# A minibinder for archaeal ribonuclease P protein component 1

The starting design is a 75-residue minibinder that lays its strands against ribonuclease P protein component 1 from Archaea. Every structure and outcome here is a model's prediction, and none has been measured.

Target: MDMKHHSWLGRTLNVIDSSDVSLIGMKGLVLDETRETIVISHDEQTKTLGKQAIRFTVDDSKVINGSLVRQRAEDRINRNYKEDAE

Starting binder: GPSPPYLLVELYEEDGDFWINVVLIEKDNVTQKYVKVPKKDILKKGKKIEKEYLKKFPEIKDVRFYVVNPKKVLQ

Folding the sequences together gives this model.
């Protein structure tokens, strides 16, 4: 499933790539999202990730480029789209 | 972001089926479930679920009600 247009809340985020190499492979349950950030629970610690710094999956989805989804969750989710738009 | 507890109700379509994703985020617990529903009923059922949760859990501070691809899901 392409998760780019779905809510990520309550789902598992996995950082596939990042400009901060210490984030690569970080995995956690999504607790919140803002325009610029995603908040996850990683090893029982709350971590705030900058969207611009990561490429990630949500529940083993297609990879999402965080720099391209820097918007409020409602603006990303509540919109019409073509399923195969690139 | 919102302070726990908060509720997500998300309406979506997947493989021709219509679903409601219901997520309750609490301070130390997350509950998630999926409800399959006929397309014609999805908006009404989603709003009903929201009302039921707000009544049962009056401490909910915020509700996120989303519709993925409204043209496809709602009409």
């Amino acid at each position: 499933m392409d998760m780019k247009h779905h809510s990520w809340l309550g789902r598992t985020l996995n950082v596939i790539d990042s400009s901060d190499v210490s984030l690569i492979g970080m995995k956690g349950l999504v607790l919140d999202e803002t325009r610029e950030t995603i908040v996850i629970s990683h090893d029982e610690q709350t971590k705030t990730l900058g969207k611009q710094a990561i490429r990630f999956t949500v529940d083993d989805s297609k990879v999402i480029n965080g720099s391209l989804v820097r918007q409020r969750a409602e603006d990303r989710i509540n919109r019409n789209y073509k399923e195969d738009a690139e | 972001g919102p302070s726990p507890p908060y509720l997500l109700v998300e309406l979506y379509e997947e493989d021709g089926d219509f679903w409601i994703n219901v997520v309750l985020i609490e301070k130390d617990n997350v509950t998630q479930k999926y409800v399959k529903v006929p397309k014609k009923d999805i908006l009404k059922k989603g709003k009903k679920i929201e009302k039921e949760y707000l009544k049962k859990f009056p401490e909910i501070k915020d509700v996120r009600f989303y519709v993925v691809n409204p043209k496809k899901v709602l009409q």

On the binder's first strand, Tyr6, Leu8, Glu10 and Tyr12 follow the target loop containing His6, Ser7 and Leu9. Binder Tyr66 rests on target helix residues Glu74 and Ile77, while binder Val30 and Tyr34 meet target Leu29 and Arg11.

Changes are always to the binder. Each candidate is compared with the baseline, the best design so far, and only improvements carry forward.

## Glu10 to Ala

Problem: Glu10 contacts target His6 and hydrogen-bonds to the target's Ser7 backbone. Would Ala likely compromise the binder's hold?

Solution: Yes, likely severely. No reliable pose emerges. Alanine cannot make that side-chain hydrogen bond, which may be an anchor.

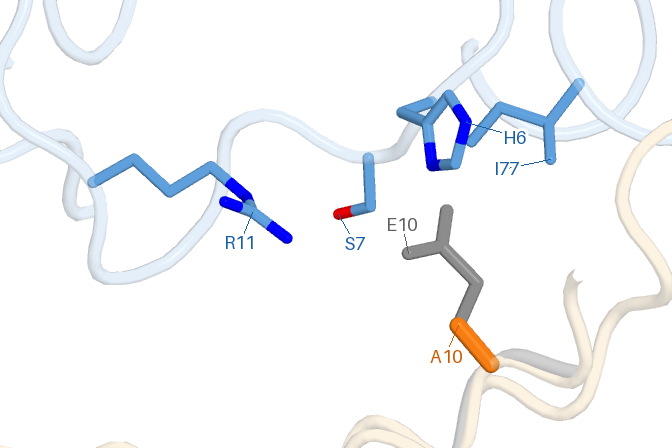
Glu10 to Ala laid onto the baseline pose, with the old side chain gray, the new orange, and target His6, Ser7, Arg11 and Ile77 blue. Here and below, any dashes link polar atoms that lie close in one sampled model; some don't hold up in repeat predictions, and the text doesn't count them.

## Val23 to Ile and Lys71 to Arg

Problem: Val23, on the second strand, grazes target Leu9 and Gly10; helical Lys71 contacts target Asn80. Should this pair of changes be avoided?

Solution: Yes, predicted binding drops. Both changes are conservative, and without a trustworthy pose the cause stays unclear.

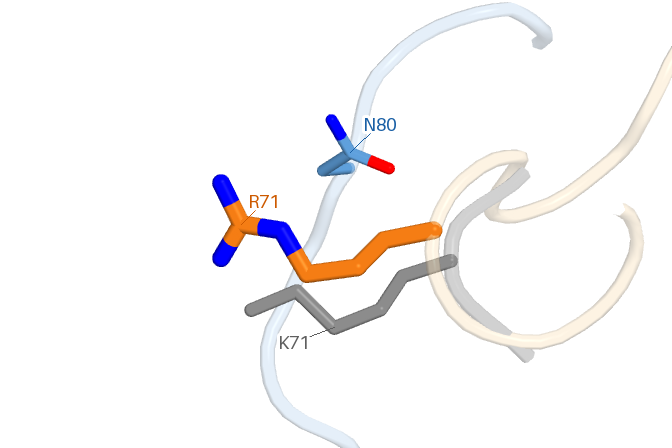
Lys71 to Arg beside target Asn80.

## Ser3 to Leu and Asp28 to Leu

Problem: Neither loop residue touches the target consistently. Is the double-leucine candidate predicted to be the better binder?

Solution: Yes, predicted better, and it becomes the baseline. Leu3 lies against target Leu31 and Asp32, while Leu28 brushes target Leu31, Ser41, Glu44 and Thr46. Binder Ile25 now reaches target Leu31, and binder Arg64 forms a salt bridge with target Asp32. Nonpolar cover for target Leu31 plausibly helps, though neither change can be credited alone.

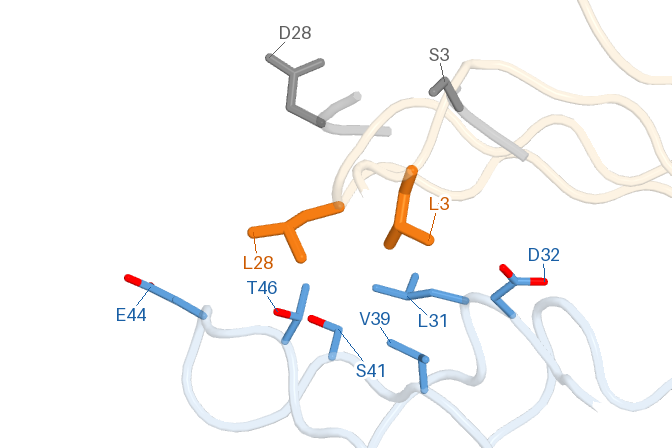
Ser3 to Leu and Asp28 to Leu around target Leu31, Asp32 and Glu44.

## Leu28 to Met and Pro38 to Ser

Problem: Leu28 only skims the target, and loop residue Pro38 makes no lasting contact. Is this pair an upgrade for binding?

Solution: Yes, a predicted upgrade, and both changes carry forward. Met28 settles against target Ser41, Glu44, Gln45 and Thr46, while Ser38 stays uninvolved. Methionine's longer, flexible chain may reach this surface more easily.

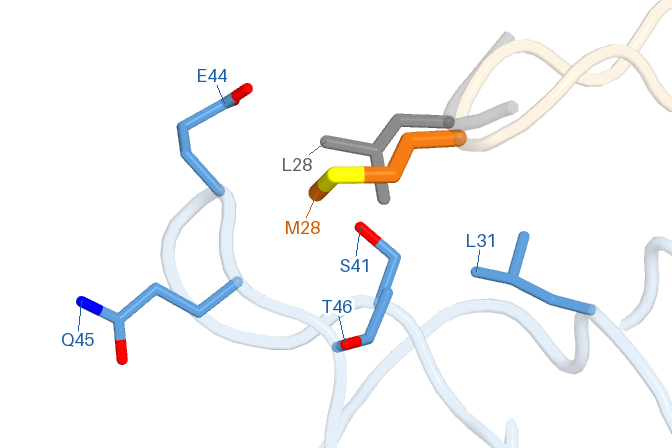
Leu28 to Met with target Ser41, Glu44, Gln45 and Thr46.

## Tyr6 to Lys

Problem: Tyr6 leans on target Leu9 and hydrogen-bonds to the target's Leu31 backbone. Is Lys enhancing, neutral or detrimental for affinity?

Solution: Enhancing, as modelled, so Lys6 joins the baseline. It keeps both interactions and adds contact with target Asp32. A long chain with a positive tip probably suits this nonpolar patch bordered by an acid.

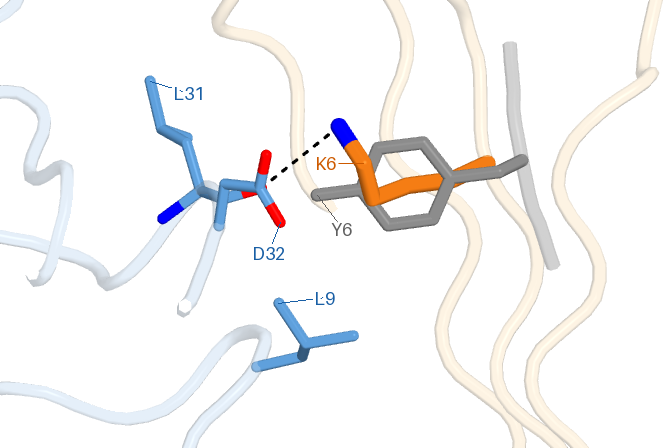
Tyr6 to Lys among target Leu9, Leu31 and Asp32.

## Glu14 to His and Arg64 to Asn

Problem: First-strand Glu14 grazes target Met1. Fourth-strand Arg64 contacts target Leu9 and pairs with target Asp32. Keep or toss these changes?

Solution: Either; predicted binding is about equal, so the baseline stays. His14 rests against target Met1, Asn64 loses the salt bridge, and binder Lys6 takes it up, perhaps compensating.

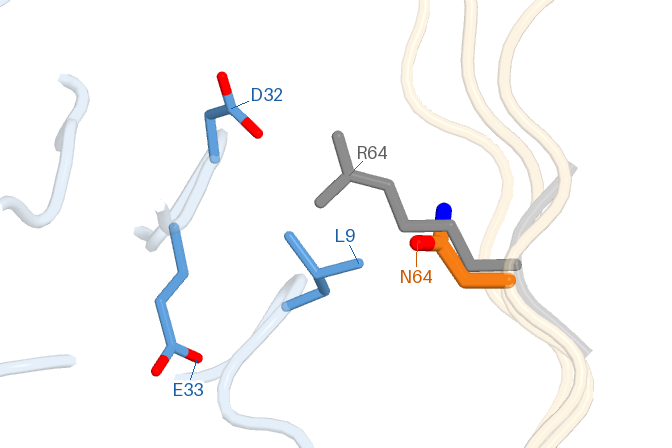
Arg64 to Asn near target Leu9, Asp32 and Glu33.

## Ile25 to Leu and Lys27 to Gly

Problem: Second-strand Ile25 sits against target Leu9 and Leu31, and loop residue Lys27 brushes the latter. Would these changes likely compromise the hold?

Solution: Unlikely; the modelled hold stays about the same. Leu25 meets both target leucines, suggesting that a similar nonpolar side chain can do the job.

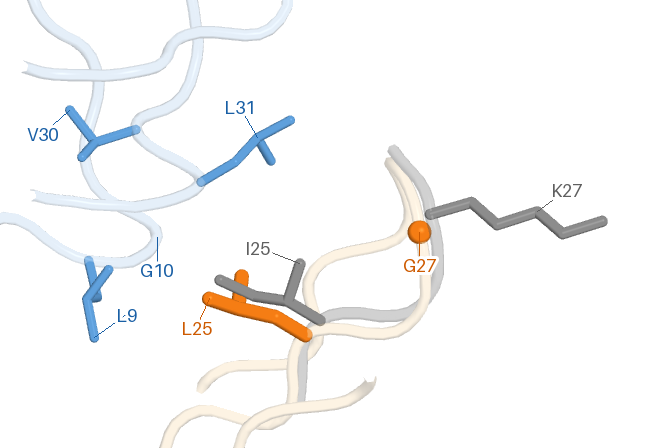
Ile25 to Leu and Lys27 to Gly by target Leu9 and Leu31.

## Val68 to Leu

Problem: Loop residue Val68 nestles against target His6 and Ile77. Should Leu be avoided?

Solution: Yes, computed binding drops. Leu68 keeps both partners and adds target His5, so the contacts do not explain the loss. The larger side chain may fit less comfortably.

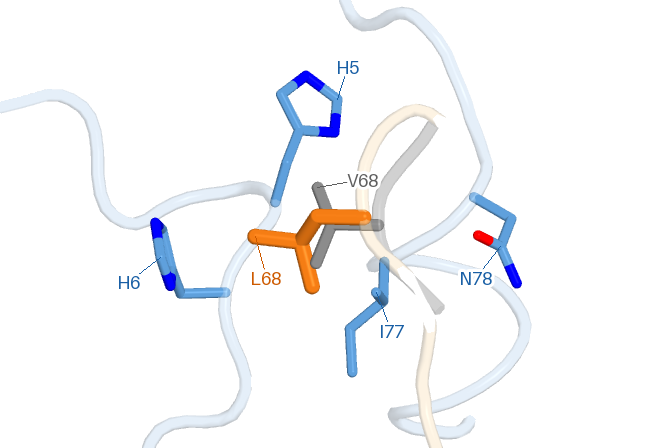
Val68 to Leu with target His5, His6 and Ile77.

## Arg64 to Glu and Val68 to Asp

Problem: Arg64 pairs with target Asp32, and Val68 touches target His6 and Ile77. Is this candidate predicted to be the better binder?

Solution: No, predicted far worse. Glu64 puts a negative charge beside target Asp32. Asp68 hydrogen-bonds to target His6 but leaves target Ile77, and binder Glu10 loses its grip on that histidine. Repulsion and competition could both contribute.

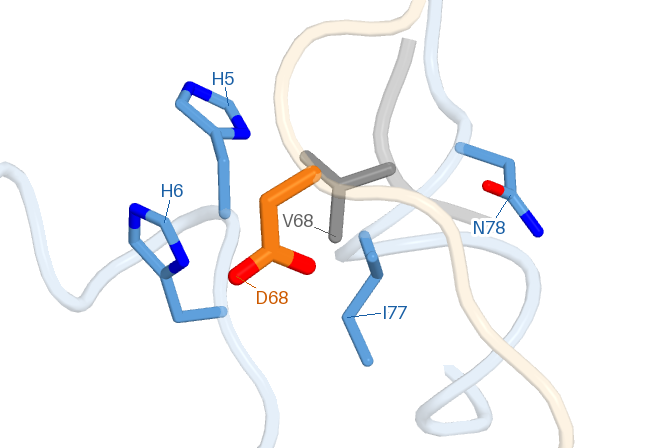
Val68 to Asp near target His6 and Ile77.

## Glu10 to Lys and Met28 to Glu

Problem: Glu10 hydrogen-bonds to target His6 and Ser7; Met28 covers target Leu31 and Glu44 through Thr46. Is this pair an upgrade?

Solution: No, a steep predicted downgrade, with no dependable pose. Lysine cannot accept glutamate's hydrogen bonds, and Glu28 might repel target Glu44, but the effects cannot be separated.

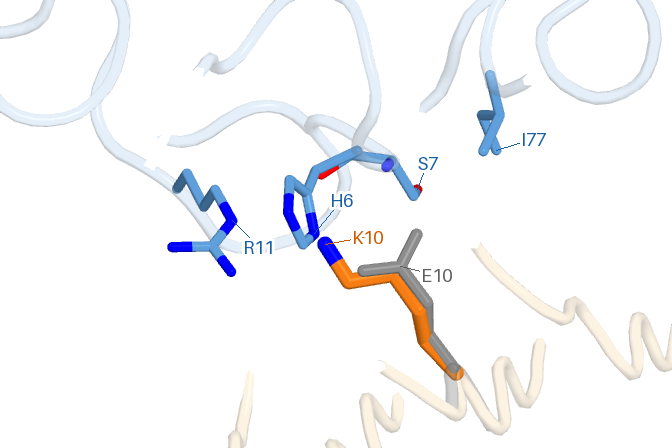
Glu10 to Lys laid onto the baseline pose, with target His6, Ser7 and Arg11.

## Lys6 to Thr and Asn69 to Phe

Problem: Lys6 reaches target Leu9, Leu31 and Asp32. Loop residue Asn69 makes a backbone hydrogen bond to target Asn78. Are these changes enhancing, neutral or detrimental?

Solution: Strongly detrimental to predicted affinity. Thr6 only grazes target Leu9, and the Phe69 backbone bonds to target Tyr81 instead. Threonine is probably too short, though Phe69 may share the blame.

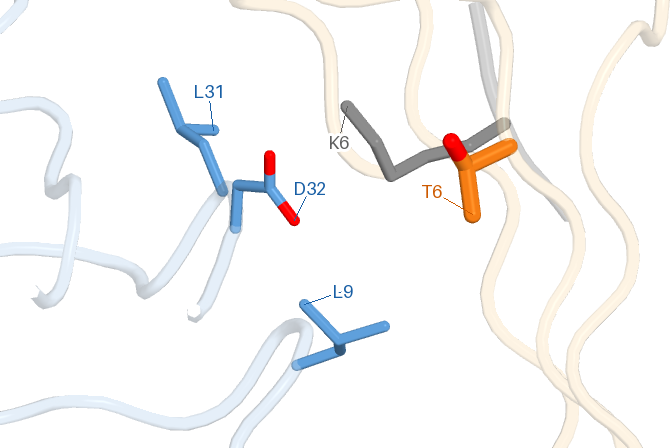
Lys6 to Thr with target Leu9, Leu31 and Asp32.

## Ile25 to Met and Arg64 to Thr

Problem: Ile25 contacts target Leu9 and Leu31; Arg64 contacts target Leu9 and Asp32. Keep or toss these changes?

Solution: Toss; modelled binding worsens sharply. Met25 retains both leucines, but Thr64 disengages and binder Met28 loses target Gln45 and Thr46. Since a candidate with Asn64 held level, losing arginine is probably not the whole explanation.

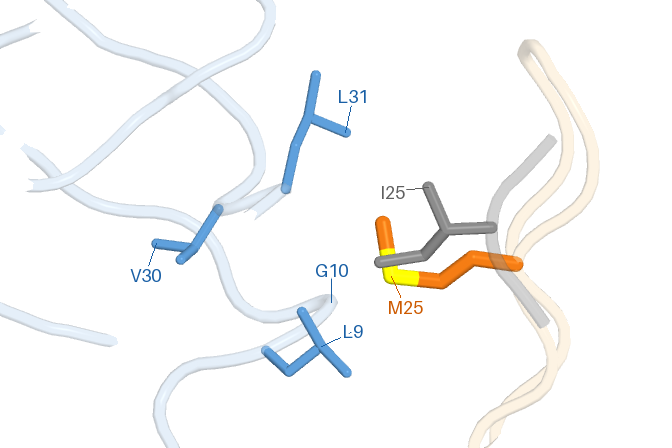
Ile25 to Met beside target Leu9 and Leu31.

## Tyr66 to Asn

Problem: Tyr66, on the fourth strand, spans target Ser7, Ala73, Glu74 and Ile77. Would Asn likely compromise the hold?

Solution: Yes, the hold is expected to weaken greatly. Asn66 retains only target Ile77, and binder Val67 loses its backbone hydrogen bond to target Asn78. A small amide apparently cannot bridge the target's loop and helix as the ring does.

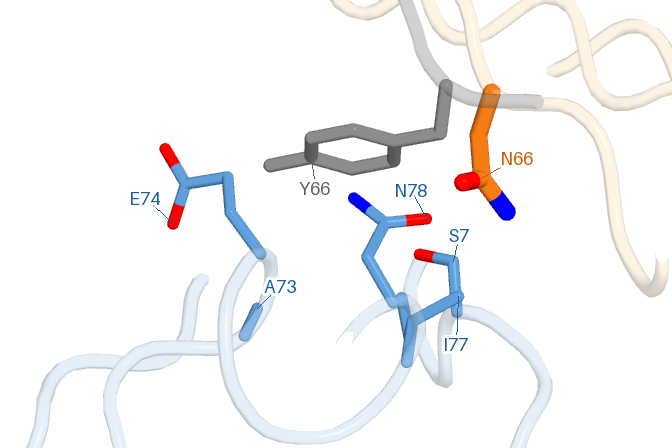
Tyr66 to Asn with target Ser7, Ala73, Glu74 and Ile77.

## Glu10 to Phe and Leu24 to Phe

Problem: Glu10 bonds to target His6 and Ser7, while second-strand Leu24 has no regular target partner. Should these changes be avoided?

Solution: Yes, predicted binding falls steeply. Phe10 touches target His6, Ser7 and Ile77 without hydrogen bonding, and Phe24 stays off the interface. Packing seems a poor substitute for those bonds, although Phe24 could also disturb the fold.

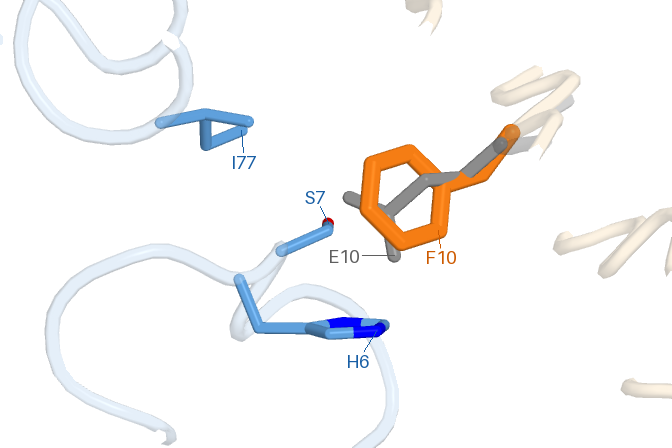
Glu10 to Phe among target His6, Ser7 and Ile77.

## Glu10 to Arg and Tyr66 to Gln

Problem: Both original residues meet target Ser7, and Tyr66 also covers the target helix. Is this candidate predicted to bind better?

Solution: No, predicted far worse. It cannot be placed reliably, perhaps because both the hydrogen-bonding acid and the broad ring are gone.

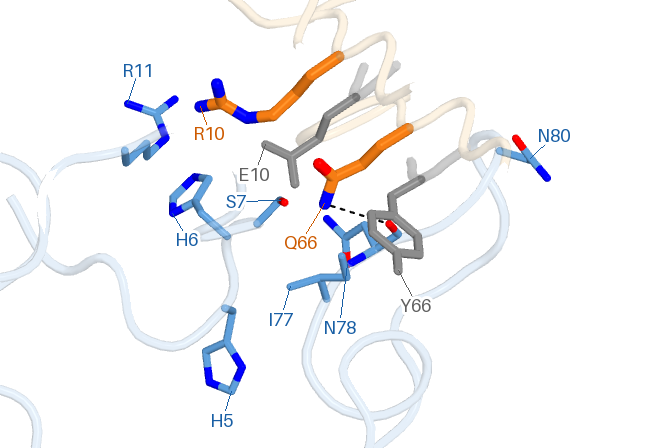
Glu10 to Arg and Tyr66 to Gln near target His6, Ser7, Arg11 and Ile77.

## Glu50 to Leu

Problem: Glu50, in the first helix, makes no sustained target contact. Is Leu an upgrade?

Solution: No, a sideways move in predicted binding, presumably because Leu50 also lies outside the interface.

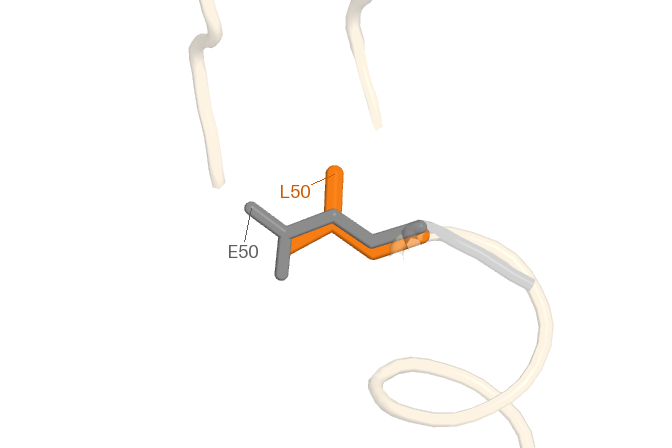
Glu50 to Leu, with no target residue near enough to draw.

## Tyr12 to Phe and Ser38 to Pro

Problem: Tyr12 rests on target Met1 and His6, while Ser38 is off the interface. Are these changes enhancing, neutral or detrimental?

Solution: Neutral, as computed. Phe12 keeps both contacts, so the hydroxyl appears dispensable. Restoring Pro38 without evident cost suggests that Met28 drove the earlier paired gain.

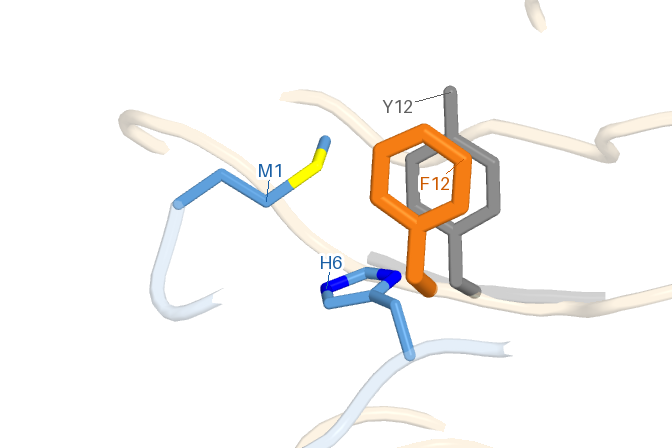
Tyr12 to Phe beside target Met1 and His6.

## Glu10 to Arg

Problem: Glu10 hydrogen-bonds to target His6 and the target's Ser7 backbone. Keep or toss Arg as a lone change?

Solution: Toss; predicted binding worsens greatly. Arg10 touches target Ser7 but loses both bonds and approaches target Arg11. Repulsion may add to the damage, though alanine's poor showing points to the missing bonds as the common cause.

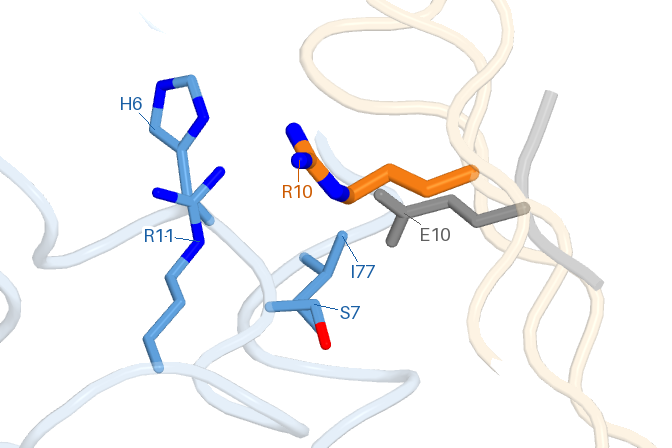
Glu10 to Arg with target His6, Ser7 and Arg11.

## Lys6 to Val and Ile25 to Asn

Problem: Both original residues engage target Leu9 and Leu31, and Lys6 also meets target Asp32. Would these changes likely compromise the hold?

Solution: Yes, the modelled hold is much weaker. Val6 scarcely reaches target Leu9, Asn25 trades its packing for a hydrogen bond to the target's Leu31 backbone, and binder Met28 leaves target Glu44 through Thr46. Lost nonpolar cover is a plausible cause.

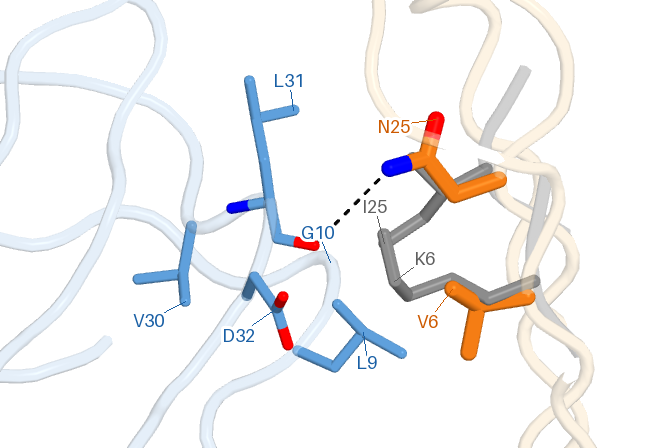
Lys6 to Val and Ile25 to Asn around target Leu9, Leu31 and Asp32.

## What this target wants

The best design is the baseline reached with Tyr6 to Lys. It differs from the start by Leu3, Lys6, Met28 and Ser38, and is predicted to bind far better, with a confidently modelled interface.

Final binder: GPLPPKLLVELYEEDGDFWINVVLIEKMNVTQKYVKVSKKDILKKGKKIEKEYLKKFPEIKDVRFYVVNPKKVLQ

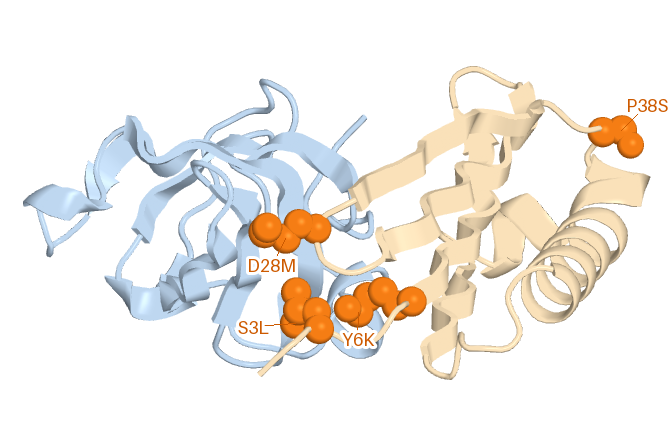
The final complex, with the target pale blue, the binder pale orange and side chains that differ from the start as orange spheres.

The predictions favor a binder with glutamate at position 10 to hydrogen-bond with target His6 and Ser7, tyrosine's broad ring at 66 against the target helix, and compact valine at 68. Around target Leu9, Leu31 and Asp32, they favor long, positive lysine at binder position 6. Paired changes also support leucine at 3, isoleucine or leucine at 25, and methionine at 28. Tyrosine or phenylalanine serves at 12, while 38 and 50 appear tolerant.

They disfavor replacing binder Glu10, shrinking Tyr66 or enlarging Val68. Less certainly, since the changes come in pairs, they also disfavor short side chains at 6, a polar residue at 25, and acids facing target Asp32 or Glu44.